# Designing a minibinder against an Agaricales aldolase-family protein

The target is an HpcH/HpaI aldolase/citrate lyase domain-containing protein from Agaricales: MPLDIALRKKIDAGEQAAGVWLTLPSTAIARTMANTANVSWVLIDGEHGLINESHFYDLSNTISASGASPIIRVPAEEVWLIKRALDSGAHGLMVPMANNVQIVRKVVEATKYPPVGIRGFGPMFTHAAGALGATYQASANDDLVIAVQIEHPQAVEEIDLICQEGIDVAFIGPYDLSISMGVEFGGEEHEAAINKILNACKRHGKIAAIFCLTGEQAAKRFTQGFDMVSVTTDIDSLTDGFASALSTATRNFSAN

The starting design is an 86-residue minibinder: SSASDEAATDEILAELRRLARDMGPKYARGFRVMASFLERWRRAGLTNIEKNIRSLLNMAKELNGEDSEGYKVFARFVAELRRRRQ

A model of the two together, with the target as the first chain:
């Protein structure tokens, strides 16, 4: 029986999926974000957010109950980090700094149950994915969404090998990629690397995804052919909204 | 990079931060992002000033919009900076 994974259903239907980034450990914020129109997935940022393992279960259940997919970003490809994230019932995982195919192979090994991988069996709390125990295990290897971040020139060089591994999503960090390549952001070399990743994903039946900072940027990447795009963050949305309202309210303070 | 390139980088950073404060909330985050990435480029040893200027112009188009006032104001600053450095 397939798991109840909203993002997997969109991917399998060939639909585009917009996501938002959660950095604050609040189920109220997570619910507000997940209930926003057109949000398909919410990143639970366990790398740079104020979020740790004690938050994962409640955040994953809150997001999934709203019809979006909770995707947990772990700090690294460590087996123990990955199992703690997935056993919360998250619909998938994002691993940063997947700089070569050897790292990607470690991610696949850690995320999959035997005989494909080495993920330990203990799915007692995978309620957000819609199944527990052996029922969860029976579909997890196929149904969970496993994303790796492509942000280094070696990963670009090896992208066809990476796309042959058991990941679902190659997630581009274009700002980090331009720095690691040492090239002009948005220049010919940079966009060629981004297109190389996009085209490799299409050849291998994988999802090409990309990090964006604004809705305008995200809309352009969807038009370019990316099927999964992050649009904004909880912190950026809060600060932008406060700054806008306060700027309007106080516009006459300096005139006096 | 030369001493004049470091001075230009400092001047670009100061202008991006000024624009983030002064252009209103529509453009504030875009300019803060641009300043942040210029600092990251410098710390990573990516100090070619002309490459960094082109990167920032491309970022201004993406973050603020190609025909936006945010892009045009920054592009004008860059044009003036380039003129003074010839």
């Amino acid at each position: 029986m397939p798991l109840d994974i909203a993002l997997r259903k969109k991917i399998d239907a060939g639909e585009q999926a917009a996501g938002v980034w959660l950095t604050l450990p609040s189920t109220a914020i997570a619910r507000t974000m997940a209930n926003t129109a057109n949000v398909s997935w919410v990143l639970i940022d366990g790398e740079h957010g104020l979020i740790n393992e004690s938050h994962f279960y409640d955040l994953s259940n809150t997001i999934s109950a709203s019809g979006a997919s909770p995707i947990i970003r772990v700090p690294a490809e460590e087996v123990w980090l990955i199992k703690r994230a997935l056993d919360s019932g998250a619909h998938g995982l994002m691993v940063p700094m997947a700089n070569n195919v050897q790292i990607v192979r470690k991610v696949v090994e850690a995320t999959k149950y035997p005989p494909v991988g080495i993920r330990g069996f203990g799915p007692m709390f995978t309620h957000a994915a819609g199944a527990l125990g052996a029922t969860y295990q029976a579909s997890a290897n196929d149904d969970l969404v496993i994303a790796v971040q492509i942000e280094h020139p070696q990963a670009v060089e090896e992208i066809d090998l990476i796309c042959q591994e058991g990941i679902d999503v190659a997630f581009i960090g274009p700002y980090d990629l331009s720095i690691s390549m040492g090239v002009e952001f948005g220049g010919e070399e940079h966009e060629a690397a981004i297109n190389k990743i996009l085209n490799a994903c299409k050849r291998h039946g994988k999802i090409a995804a990309i990090f964006c900072l604004t809705g305008e940027q995200a809309a352009k990447r969807f038009t370019q052919g990316f099927d999964m795009v992050s649009v904004t963050t909880d912190i950026d949305s809060l600060t932008d909204g406060f700054a806008s309202a306060l700027s309007t309210a106080t516009r006459n303070f300096s005139a006096n | 990079s030369s001493a004049s390139d470091e001075a230009a980088t400092d001047e670009i950073l100061a202008e991006l931060r000024r624009l983030a404060r002064d252009m209103g909330p529509k453009y504030a985050r875009g300019f803060r992002v641009m300043a942040s990435f210029l600092e990251r480029w410098r710390r990573a040893g990516l100090t070619n000033i002309e490459k960094n200027i082109r990167s920032l112009l491309n970022m201004a188009k993406e973050l603020n919009g190609e025909d936006s006032e945010g892009y045009k104001v920054f592009a004008r600053f860059v044009a003036e900076l380039r003129r003074r450095r010839q």

The binder's second and third helices and nearby loops cover the site. There the target offers hydrophobic side chains (Tyr175, Ile179, Phe185, Leu213), acidic ones (Asp176, Glu184, Asp236, Asp240) and accessible backbone in the loop from Gly182 to Gly187. All structures and binding changes here are computed by a model, not measured. Each trial alters the working design, the best one so far.

## F37Y

What does adding a hydroxyl to the binder's Phe37, in helix 2, do? Predicted affinity decreases. Both rings rest against the target's Tyr175 and Ile179, so the contacts do not explain the difference. One possibility is that a polar group is costly to bury on this hydrophobic patch.

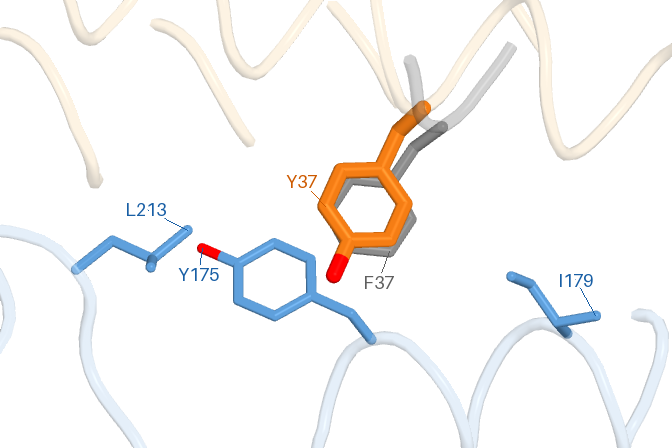
F37Y is shown with the old side chain gray, the new one orange, and the target's Tyr175, Ile179 and Leu213 blue. Here and below, any dashes link polar atoms that lie close in one sampled model; the text follows the consensus of the predictions, so the two can differ.

## R40G

What happens when glycine replaces Arg40 in helix 2? The substitution is predicted to be harmful. Arginine forms a salt bridge with the target's Asp176 and lies against Ile179, whereas glycine makes no lasting contact. Salt bridges appear elsewhere, to the target's Asp240 and Lys220, but apparently do not compensate.

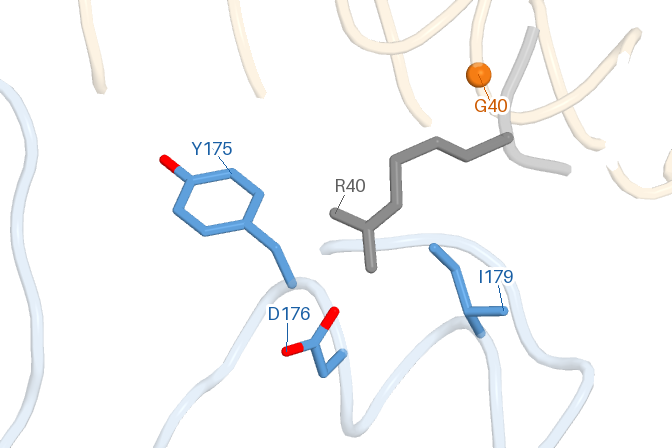
R40G is shown with the target's Tyr175, Asp176 and Ile179.

## S55N

How does asparagine fare in place of Ser55 in helix 3? Predicted affinity decreases sharply. Serine nestles against the target's Phe185 and hydrogen-bonds to its backbone. The variant cannot be placed reliably on the target, so its contacts are unknown, but a larger side chain may simply not fit.

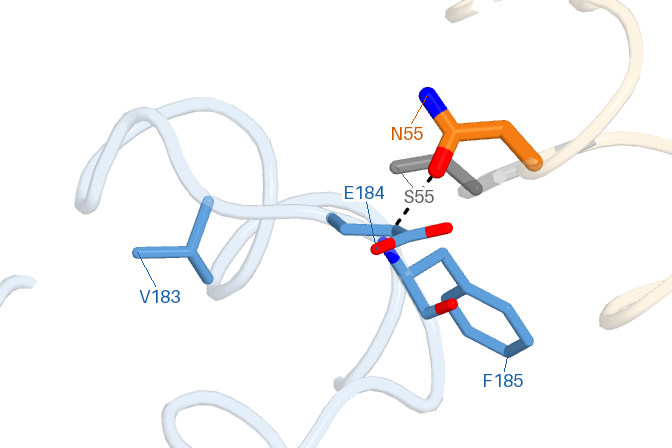
S55N appears beside the target's Val183, Glu184 and Phe185.

## L63V

What if Leu63 in helix 3 is shortened to valine? Predicted affinity decreases. Leucine touches the target's Leu213, while valine meets Thr214 instead, with a backbone hydrogen bond. The exchange probably gives up a useful hydrophobic fit.

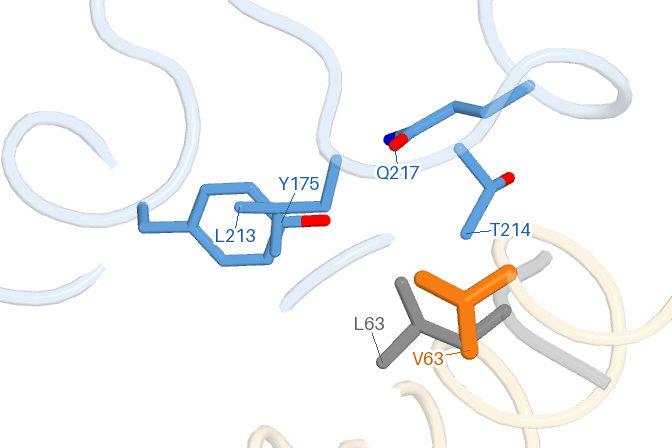
L63V is drawn with the target's Tyr175, Leu213, Thr214 and Gln217.

## K51V

What comes of exchanging Lys51 in helix 3 for valine? Predicted affinity increases, and K51V enters the working design. Lysine hydrogen-bonds to the backbone of the target's Gly182 and lies along Val183 and Glu184. Valine touches only Glu184, so the contacts do not explain the gain. Perhaps a short, uncharged side chain costs less to confine here.

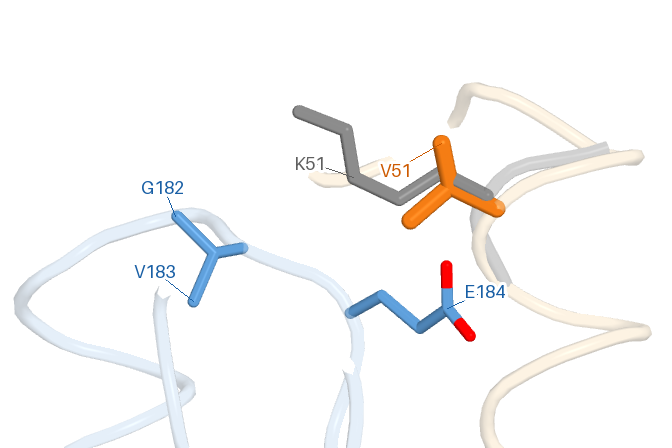
K51V is shown with the target's Gly182, Val183 and Glu184.

## R29L/N58K

What follows when leucine replaces Arg29 in helix 2 and lysine replaces Asn58 in helix 3? The pair is predicted to be very harmful. Arg29 forms salt bridges with the target's Asp236 and Asp240 and hydrogen-bonds to the Leu213 backbone. The binder's Asn58 hydrogen-bonds to the target's Glu184 and Phe185 backbone. No dependable model of the new complex emerges. Leucine cannot supply arginine's polar bonds, but either substitution could be responsible.

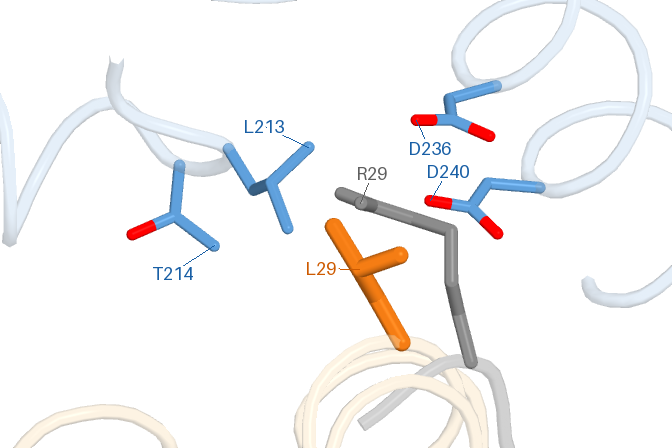
R29L appears with the target's Leu213, Thr214, Asp236 and Asp240.

## P25H/R29K

How does the binder respond to histidine at loop residue Pro25 and lysine at Arg29? Its predicted affinity decreases. Proline lies across the target's Ala243, Ser244 and Ser247, while histidine keeps only Ser244, adding a hydrogen bond. Lysine retains the bonds to the target's Leu213 and Asp236 and reaches Thr232, but loses the Asp240 salt bridge, which the binder's Arg32 picks up. Arginine's broad tip may span the aspartates better, though neither substitution is tested alone.

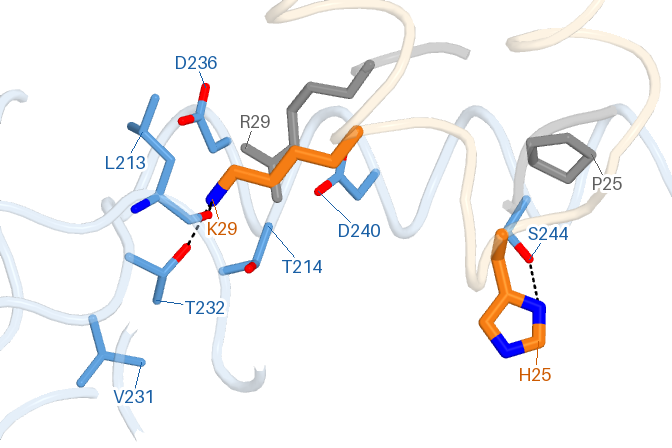
P25H/R29K is shown with target residues including Leu213, Thr232, Asp236, Asp240 and Ser244.

## T47K/E62D

What about lysine for Thr47 in a binder loop, with aspartate for Glu62 in helix 3? The combination is predicted to be helpful, and both join K51V in the working design. Glu62 only grazes the target's Phe185, Thr214 and Gln217 at this stage, whereas aspartate settles against Gln217 with a hydrogen bond. Neither residue at position 47 holds a contact, though lysine could favor this acidic site from a distance. The credit cannot be divided.

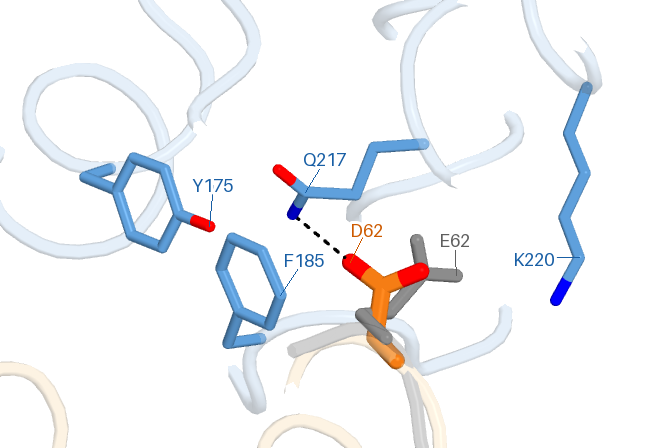
E62D is drawn with the target's Tyr175, Phe185, Gln217 and Lys220.

## R54K

What is the effect of lysine in place of Arg54 in helix 3? Predicted affinity decreases steeply. Both residues touch the target's Glu184, but only arginine forms a salt bridge with it. The binder's Pro25 and Leu46 also lose contacts, while others appear elsewhere. Since the charge is unchanged, arginine's reach and bonding geometry probably matter.

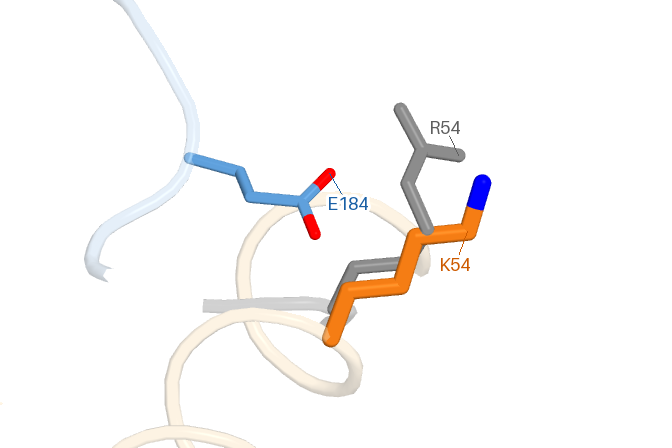
R54K appears beside the target's Glu184.

## W41E/S55F

How do glutamate for Trp41 in helix 2 and phenylalanine for Ser55 fare together? They bring a large decrease in predicted affinity. In the working design, Trp41 leans on the target's Gly182 and Val183, and serine bonds to the Phe185 backbone. The variant's placement is too uncertain to read. Crowding at binder position 55 would agree with S55N, but an added negative charge near the acidic site may also contribute.

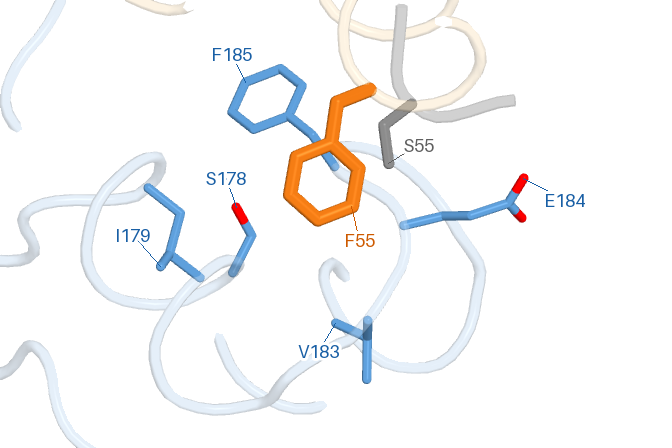
S55F is shown with the target's Ser178, Ile179, Val183, Glu184 and Phe185.

## W41M/R54H

What if the binder's Trp41 becomes methionine and Arg54 becomes histidine? This pairing is predicted to be harmful. Methionine gives up tryptophan's contacts with the target's Gly182 and Val183 and merely brushes Ile179. Histidine touches the target's Glu184 without the salt bridge. That loss echoes R54K, although its share of the outcome is unknown.

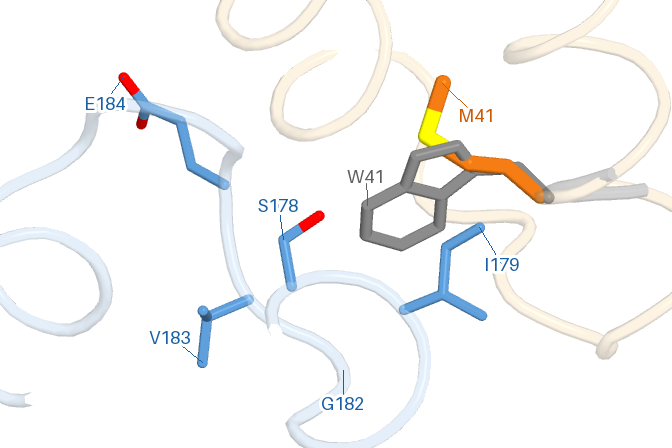
W41M is drawn with the target's Ser178, Ile179, Gly182, Val183 and Glu184.

## R40W

What does tryptophan do in place of the binder's Arg40? Predicted affinity decreases greatly. The ring keeps contact with the target's Ile179 but cannot form the Asp176 salt bridge, and the binder's Pro25 loses its hold on the target. New contacts elsewhere apparently fall short. Together with R40G, this suggests that charge pairing matters here.

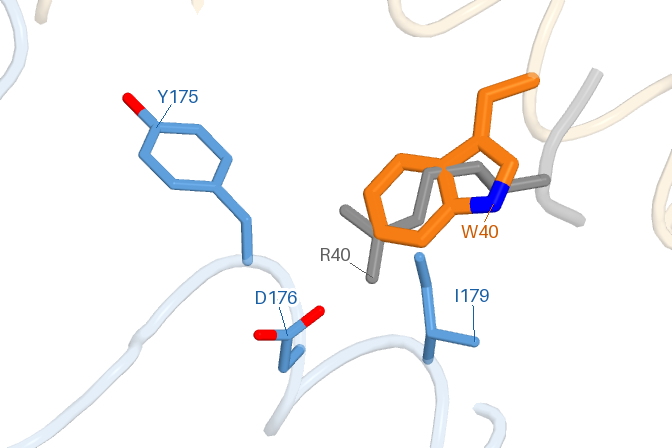
R40W appears with the target's Tyr175, Asp176 and Ile179.

## L63Y

How does tyrosine compare with the binder's Leu63? It is predicted to be harmful. Tyrosine still touches the target's Leu213 and adds Thr214, so lost contacts are not the explanation. With valine also disfavored, leucine's shape may suit this spot best of those tried.

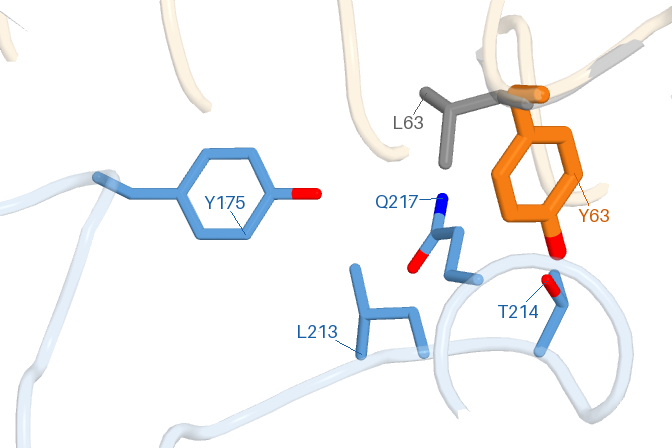
L63Y is shown with the target's Tyr175, Leu213, Thr214 and Gln217.

## W41R/D62E

What happens when the binder's Trp41 becomes arginine and Asp62 returns to glutamate? Predicted affinity increases, and the working design takes both substitutions. Where tryptophan rests on the target's Gly182 and Val183, arginine lies against Ile179 and hydrogen-bonds to the Val183 backbone. Glutamate keeps aspartate's hydrogen bond to the target's Gln217, with less packing. Arginine's new bond and positive charge plausibly help, but no trial isolates it.

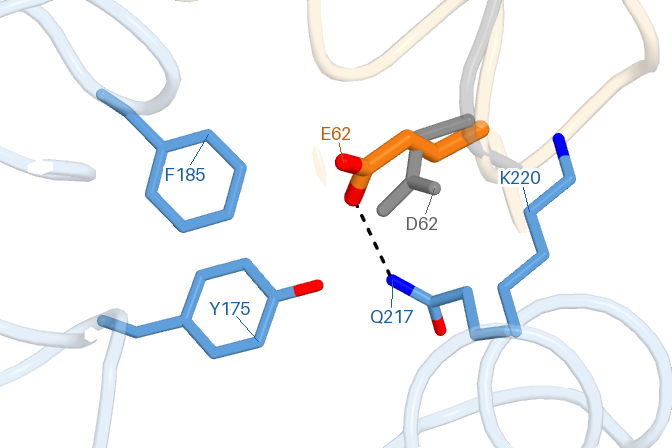
D62E is drawn with the target's Tyr175, Phe185, Gln217 and Lys220.

## The resulting design: W41R/T47K/K51V

The best design overall has a confidently modelled interface and much higher predicted affinity than the start: SSASDEAATDEILAELRRLARDMGPKYARGFRVMASFLERRRRAGLKNIEVNIRSLLNMAKELNGEDSEGYKVFARFVAELRRRRQ

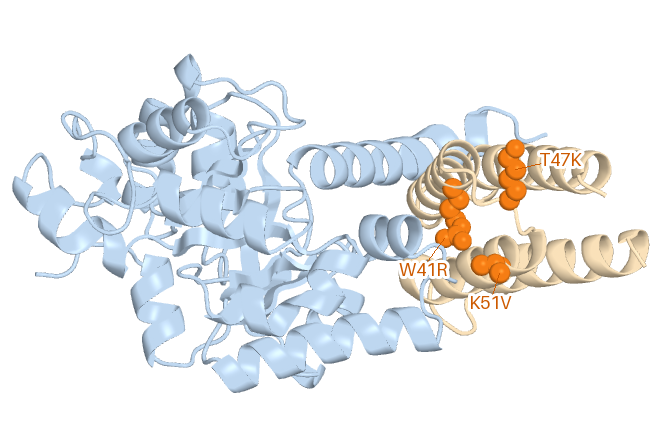
The final complex shows the target pale blue, the binder pale orange, and the W41R/T47K/K51V side chains as orange spheres.

## What this target wants

The predictions favor arginines facing the target's acids: binder Arg40 at Asp176, Arg54 at Glu184 and, on evidence from paired substitutions, Arg29 at Asp236 and Asp240. They also favor fitted hydrophobic side chains, with binder Phe37 on the target's Tyr175 and Ile179, and Leu63 on its Leu213. The binder's Met59 covers the target's Tyr175 and Phe185 but is untested.

Along the target's Gly182 to Phe185 stretch, the preferred binder has valine at 51 and hydrogen bonds to the backbone from Ser55, Asn58 and Arg41. Its position 62 reaches the target's Gln217 with either acidic side chain.

The predictions argue against enlarging the binder's Ser55, adding a hydroxyl to Phe37, resizing Leu63, or replacing its salt-bridging arginines, even with lysine.